The surface covered by the binder was mostly helical, with short loops and the end of the target's chain alongside. It belonged to a carboxymuconolactone decarboxylase-like domain-containing protein, and it offered nonpolar side chains, acidic groups and exposed backbone.

Target sequence: MIDNINSGLKHFSNLSGDYGAKALAPIKEHFPELAEYIMGNAYGDVFQRTTIAADWKEIVVISALISMGQFDQLGVHYVMALSVGMTVDQIKGILLHLVPCVGAPRVITAFNVLLATLEEIQ

Starting binder, a nanobody: QVQLQESGGGLVQAGGSLRLSCTTSGFKFRYHPMSWFRQAPGEEREFVGEISISADYTRYADSVKGRFTISRDNAKNTFYLQMNSLKTEDTAVYYCARGSLEDRRDGAPEYYSPWGQGTQVTVSS

All structures and binding effects described here came from prediction, not measurement. Numbering runs sequentially along each chain, and every substitution refers to the binder, whose binding loops are CDR1, CDR2 and CDR3. Each round was built on and compared with the template, the best design so far, which only an improvement replaced.

Round 1 combined p.Lys28Trp and p.Leu101Gln. In CDR1, Lys28 had hydrogen-bonded to the backbone of target Glu120 and touched Gln122. In CDR3, Leu101 had shared a backbone hydrogen bond with target Val88 and also touched Gln122. When both went in, predicted affinity fell sharply. No reliable complex emerged, leaving the cause unclear.

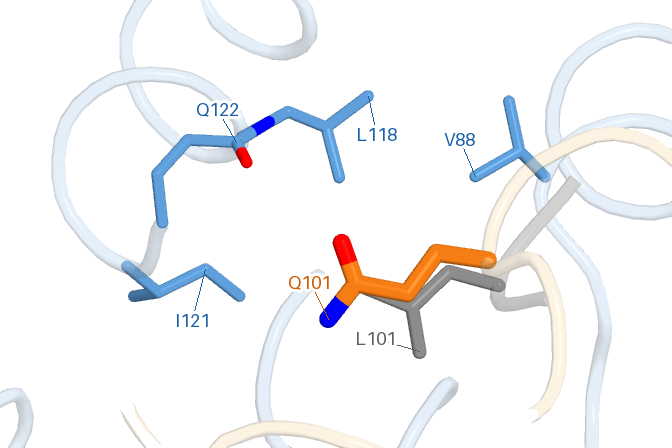
Binder p.Leu101Gln, old side chain gray and new orange, with target Val88, Leu118, Ile121 and Gln122 in blue. These views use one predicted model apiece and draw its polar contacts as dashes; the text goes by what most predictions agree on, which may be fewer bonds.

Round 2 paired p.Ile53Arg in CDR2 with p.Arg104Pro in CDR3. Ile53 had rested against target Leu82 and Ser83, while Arg104 had hydrogen-bonded to the backbone of target Gly85. The modeled pair appeared to impair binding severely. Placement became uncertain; a charge may have suited the contact with Leu82 poorly, or proline may have distorted CDR3.

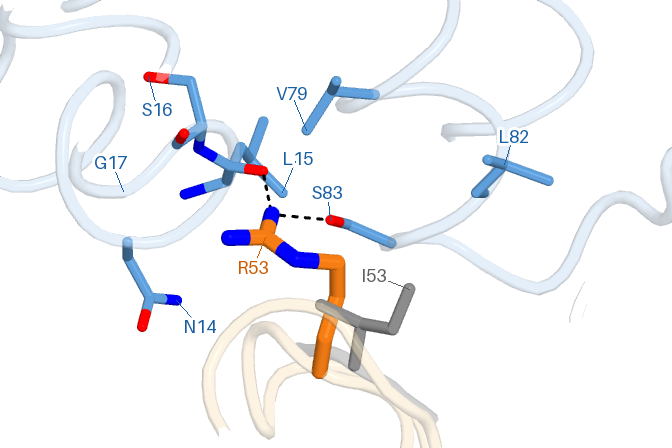
Binder p.Ile53Arg with target Val79, Leu82 and Ser83.

Round 3 tested p.Tyr31Trp in CDR1 and p.Ser54Lys in CDR2. Tyr31 had hydrogen-bonded to the backbone of target Asp18 and Tyr19 and touched Ile121; Ser54 had hydrogen-bonded to target Asn14 and Ser83. This pair tended to worsen predicted binding. Tryptophan met target Val79 and Ile121 without tyrosine's bonds, lysine only grazed the surface, and neighboring CDR2 hydrogen bonds disappeared. Bulk apparently could not replace well-placed hydroxyls.

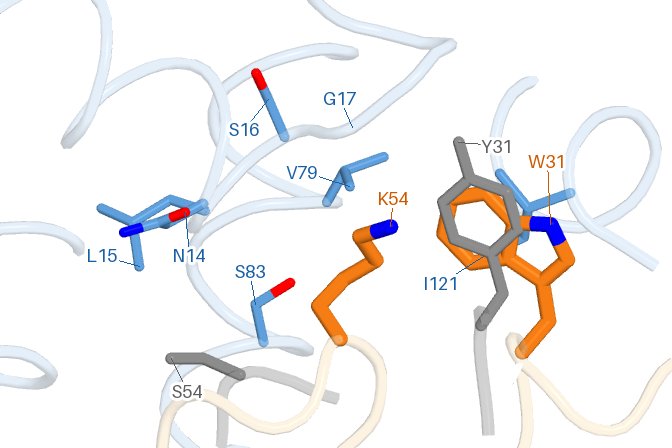
Binder p.Tyr31Trp and p.Ser54Lys with target Asn14, Val79, Ser83 and Ile121.

In round 4, the binder was changed by p.Tyr31Ala, removing that ring, and p.Ser52Arg. Ser52, in CDR2, had hydrogen-bonded to the backbone of target Leu82, Ser83 and Gly85. What followed was predicted impairment. Alanine scarcely reached target Ile121, while arginine bonded to the Val84 backbone and lay against Gly85, probably too little compensation.

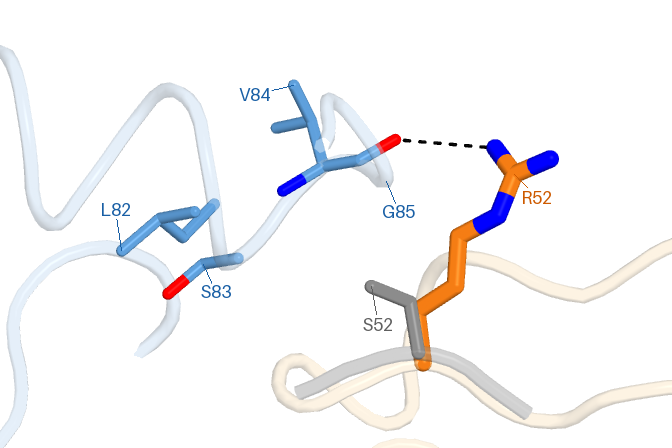
Binder p.Ser52Arg with target Leu82, Ser83, Val84 and Gly85.

Round 5 introduced p.Ser52Phe and p.Leu101Val, both at positions that had bonded to target backbone. The predicted outcome was a large loss of affinity. No dependable arrangement was found, though phenylalanine might have crowded the space where serine fitted.

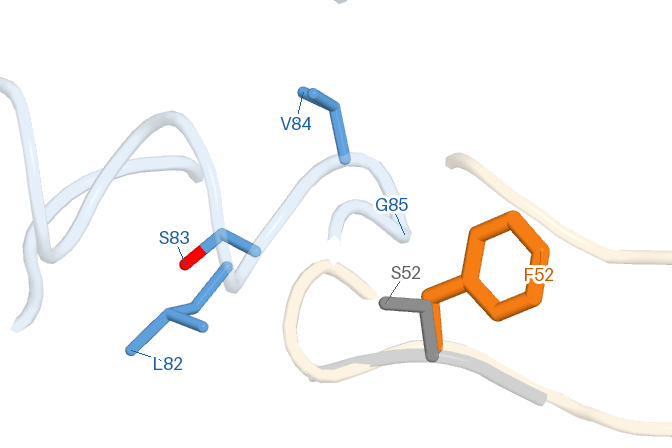
Binder p.Ser52Phe with target Leu82, Ser83, Val84 and Gly85.

Round 6 applied p.Lys28Tyr and p.Tyr31Thr to CDR1 residues that had contacted the target's C-terminal end. Under this variant, the computed interaction was strongly disfavored. The binder could not be placed with confidence, perhaps because both side chains had helped position the loop.

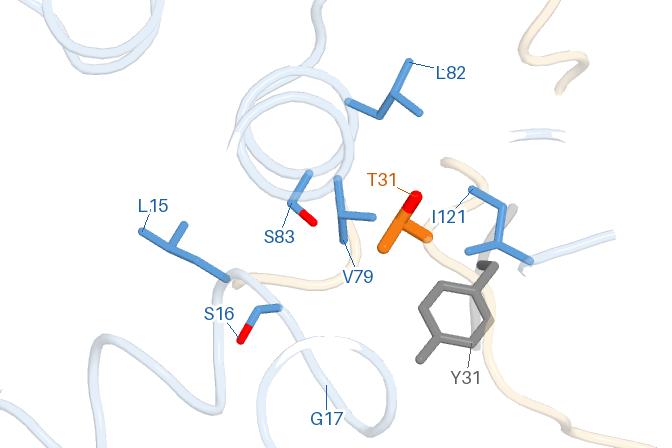
Binder p.Tyr31Thr with target Ser16, Val79 and Ile121.

Round 7 made p.Leu101Thr and p.Glu102Gln beside target Val88. Glu102 had formed a salt bridge with target Lys92 and a backbone hydrogen bond with Asp89, despite their like charges. With both substitutions in the binder, predicted affinity dropped steeply. The complex was too uncertain to explain why.

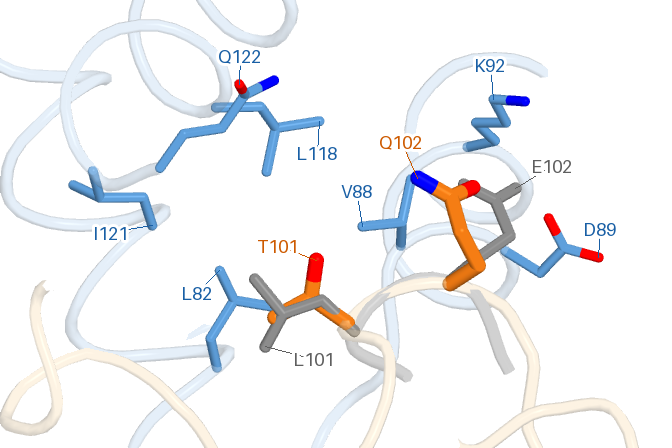
Binder p.Leu101Thr and p.Glu102Gln with target Val88, Asp89 and Lys92.

Round 8 joined p.Tyr57Ile in CDR2 to p.Arg105Tyr in CDR3. Tyr57 had leaned on target Ala54 and Val84, and Arg105 had formed a salt bridge with target Asp89. As modeled, the pair appeared to impair binding greatly. Isoleucine retained Val84, but Tyr105 found no stable partner. CDR1 gained packing, yet losing the salt bridge and some hydrogen bonds from binder Ser52 and Ser54 may have mattered more.

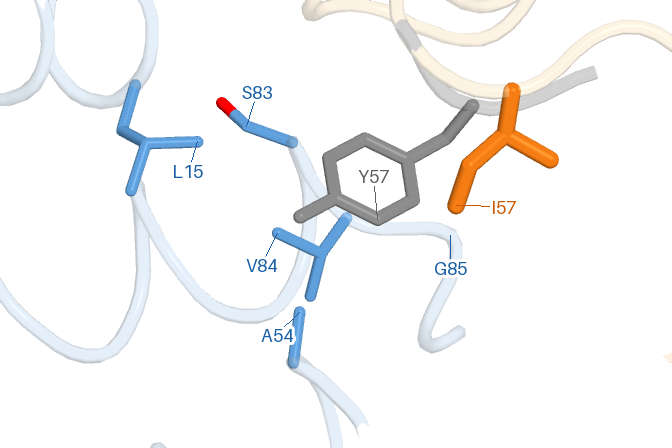
Binder p.Tyr57Ile with target Ala54 and Val84.

Round 9 brought p.Ser52Gly and p.Glu102Tyr, removing the hydroxyl that had bonded to target backbone and the acid near target Asp89 and Lys92. The pair tended to improve predicted binding and entered the template. Glycine made no lasting contact. Tyr102 lay against target Val88 and bonded through its backbone to Thr87 and Asp89. CDR1 gained packing, while binder Arg104 lost its hydrogen bond. Relieving charge repulsion while still covering Val88 plausibly helped, although neither substitution was tested alone.

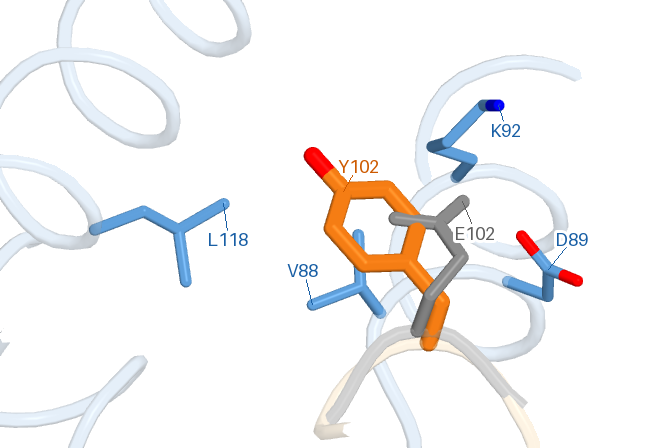
Binder p.Glu102Tyr with target Val88, Asp89, Lys92 and Leu118.

In round 10, the new template received p.Lys28Phe and p.Asp103Tyr. Lys28 had bonded to the backbone of target Glu120, and Asp103, in CDR3, had sat near the likewise negative target Asp89. Weaker predicted binding followed. Phenylalanine touched target Ile121 and Gln122 without the hydrogen bond, and tyrosine rested on Asp89. Lost bonding, including that of binder Tyr102 to target Thr87, may have outweighed any charge relief.

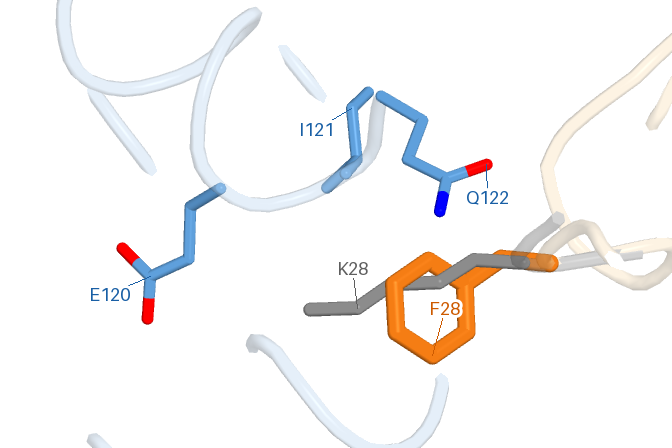
Binder p.Lys28Phe with target Glu120, Ile121 and Gln122.

Round 11 combined p.Tyr102Asn and p.Arg104His. Tyr102 had covered target Val88, whereas Arg104 had only brushed target Gly85 and Thr87. The prediction was a loss of affinity. Asparagine kept the backbone bonds but not the Val88 packing, and histidine found no steady partner, suggesting that the ring had contributed.

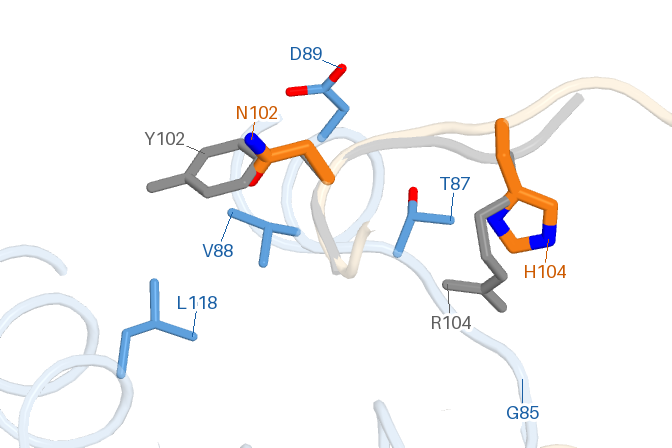
Binder p.Tyr102Asn and p.Arg104His with target Gly85, Thr87, Val88 and Asp89.

Round 12 tested p.Arg30Gly and p.Leu101Asn. Arg30, in CDR1, had hydrogen-bonded to the backbone of target Ser13 and Asn14, and Leu101 to that of target Val88. Under this variant, the modeled interaction was disfavored. Glycine lost contact, while asparagine kept the backbone bond and touched target Leu82. A looser CDR1, or an amide in nonpolar surroundings, could have been responsible.

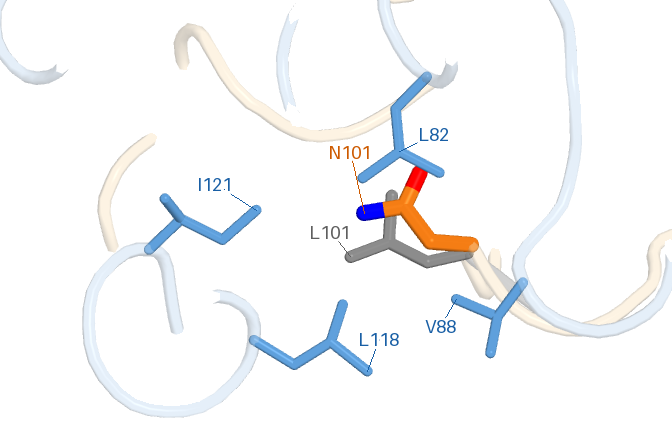
Binder p.Leu101Asn with target Leu82, Val88, Leu118 and Ile121.

Round 13 paired p.Ile53Thr with p.Tyr102Asn, replacing side chains that had rested on target Leu82 and Val88, respectively. When these were introduced, predicted affinity fell markedly. Threonine hydrogen-bonded to target Ser83 and asparagine preserved the backbone bonds, but those nonpolar contacts vanished. Polar bonding seemed a poor exchange for packing here.

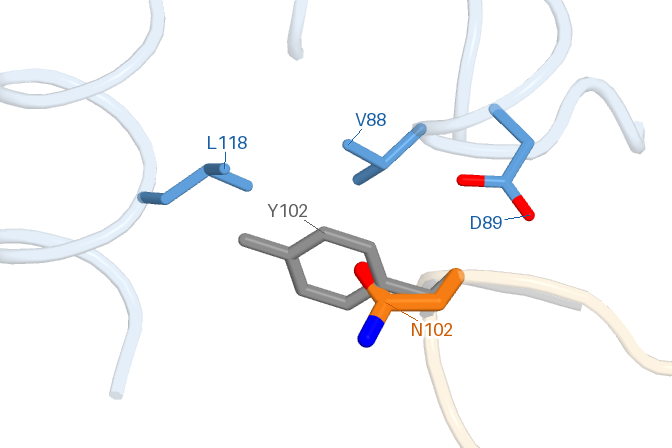
Binder p.Tyr102Asn with target Val88, Asp89 and Leu118.

Round 14 introduced p.Arg30Asn and p.Tyr57Leu. Arg30 had reached target Ser13 and Asn14; Tyr57 had touched target Val84 and bonded to its backbone. The modeled pair appeared to enhance binding and was carried forward. Asparagine made no persistent contact, and leucine kept only the Val84 packing. These contacts did not explain the gain, especially as isoleucine had packed similarly in round 8.

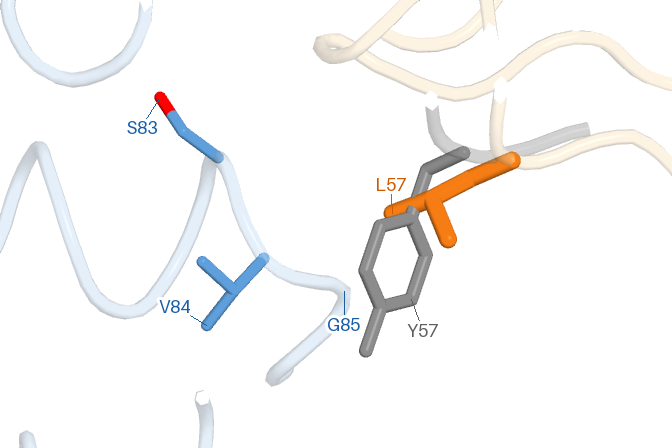
Binder p.Tyr57Leu with target Ser83, Val84 and Gly85.

Round 15 made p.Ile53Leu and p.Leu101Phe, keeping nonpolar residues where the binder had met target Leu82, Ser83 and Val88. The pair tended to worsen predicted binding greatly. No trustworthy complex resulted, hinting that shape mattered beyond hydrophobicity at one or both positions.

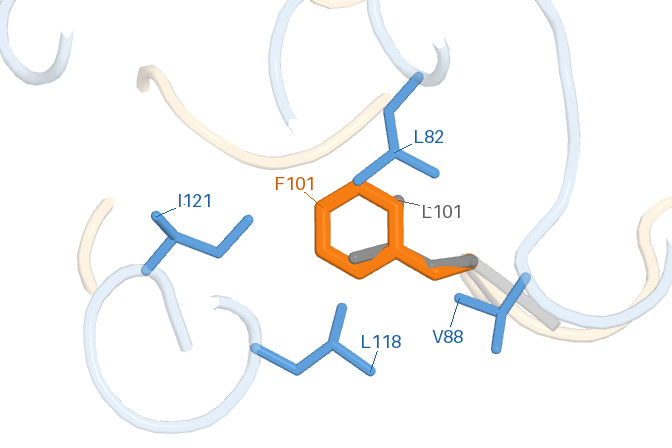
Binder p.Leu101Phe with target Leu82, Val88, Leu118 and Ile121.

In round 16, CDR3 was changed by p.Arg105Pro and p.Gly107Tyr, at positions without steady target contact in the template. What followed was predicted enhancement, and both were kept. Neither new residue engaged the target. However, binder Asp103 gained hydrogen bonds to target Thr87 and Asp89, while binder Tyr102 traded its own for packing on Asp89. The substitutions may have acted indirectly by reshaping the loop.

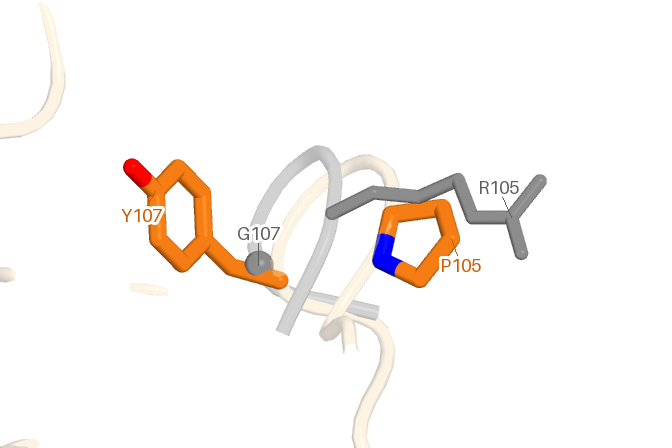
Binder p.Arg105Pro and p.Gly107Tyr, with no target residue near enough to draw.

Round 17 combined the reversion p.Leu57Tyr with p.Asp103Thr. Leu57 had touched target Val84, and Asp103 had held target Thr87 and Asp89. The predicted result was a large loss of affinity. Tyrosine still met Val84, but threonine only skimmed its partners, and binder Tyr102 resumed its earlier bonds. Undoing the new CDR3 arrangement plausibly contributed.

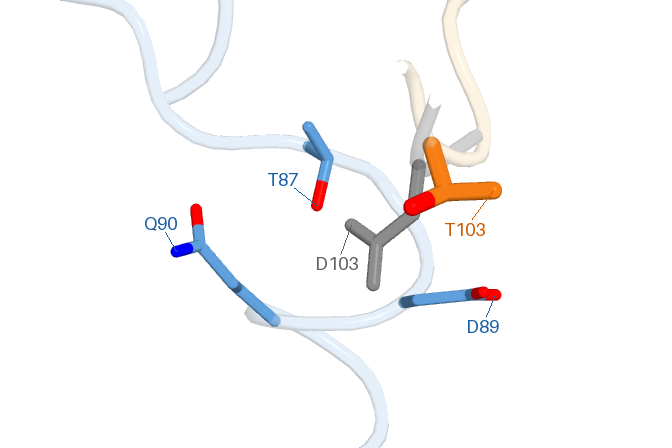
Binder p.Asp103Thr with target Thr87, Asp89 and Gln90.

Round 18 tested p.Lys28Thr and p.Leu101Thr. Lys28 had spanned target Glu120 to Gln122, and Leu101 had bonded to target Val88. Under this variant, the predicted interaction was heavily disfavored. Thr28 bonded to the backbone of target Gln122 but lacked lysine's packing, while Thr101 kept the backbone bond. The shorter side chains probably covered this surface less well.

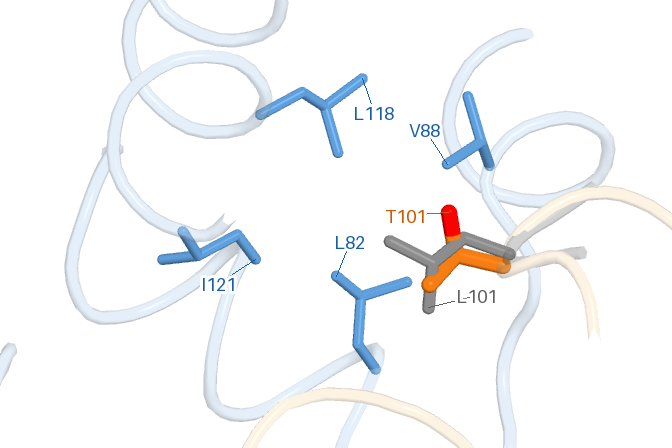
Binder p.Leu101Thr with target Leu82, Val88, Leu118 and Ile121.

The best design overall was the template from round 16, predicted to bind far better than the start. It carried p.Arg30Asn, p.Ser52Gly, p.Tyr57Leu, p.Glu102Tyr, p.Arg105Pro and p.Gly107Tyr, and its interface was modeled with confidence.

Final sequence: QVQLQESGGGLVQAGGSLRLSCTTSGFKFNYHPMSWFRQAPGEEREFVGEIGISADLTRYADSVKGRFTISRDNAKNTFYLQMNSLKTEDTAVYYCARGSLYDRPDYAPEYYSPWGQGTQVTVSS

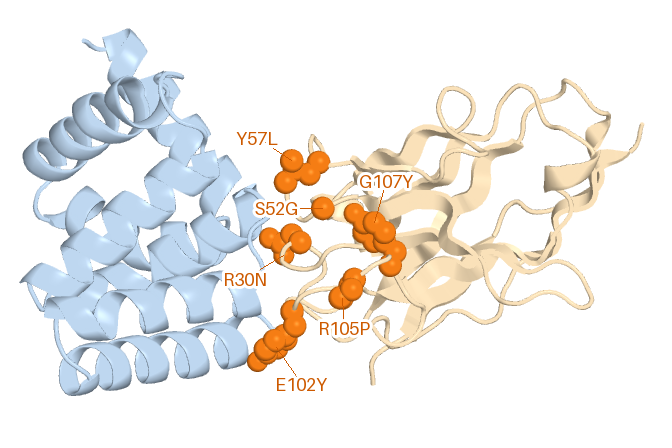
The whole final complex, target pale blue and binder pale orange, with side chains that differ from the start as orange spheres.

The predictions favored a binder that hydrogen-bonded to this target's exposed backbone while covering nearby nonpolar side chains. Because substitutions came in pairs, each positional preference remained an inference. In CDR1, they favored the long Lys28 along target Glu120 to Gln122, with binder His32 also touching Gln122. Tyr31 supplied both a ring for target Val79 and Ile121 and a hydroxyl for the backbone around Asp18.

In CDR2, the preference was for aliphatic side chains, Ile53 on target Leu82 and Ser83 and Leu57 on target Val84, with a small residue at position 52. In CDR3, it was for Leu101 bonded to the backbone of target Val88, an uncharged aromatic at 102 over target Val88 and Asp89, and Asp103 bonded to target Thr87, perhaps supported by binder Pro105 and Tyr107.

The predictions argued against bulk at binder position 52, a small polar residue at 102, and replacing Lys28, Tyr31, Ile53, Leu101 or Asp103, since every pair that did so fared worse. Salt bridges appeared dispensable, as the best design kept none of those it started with.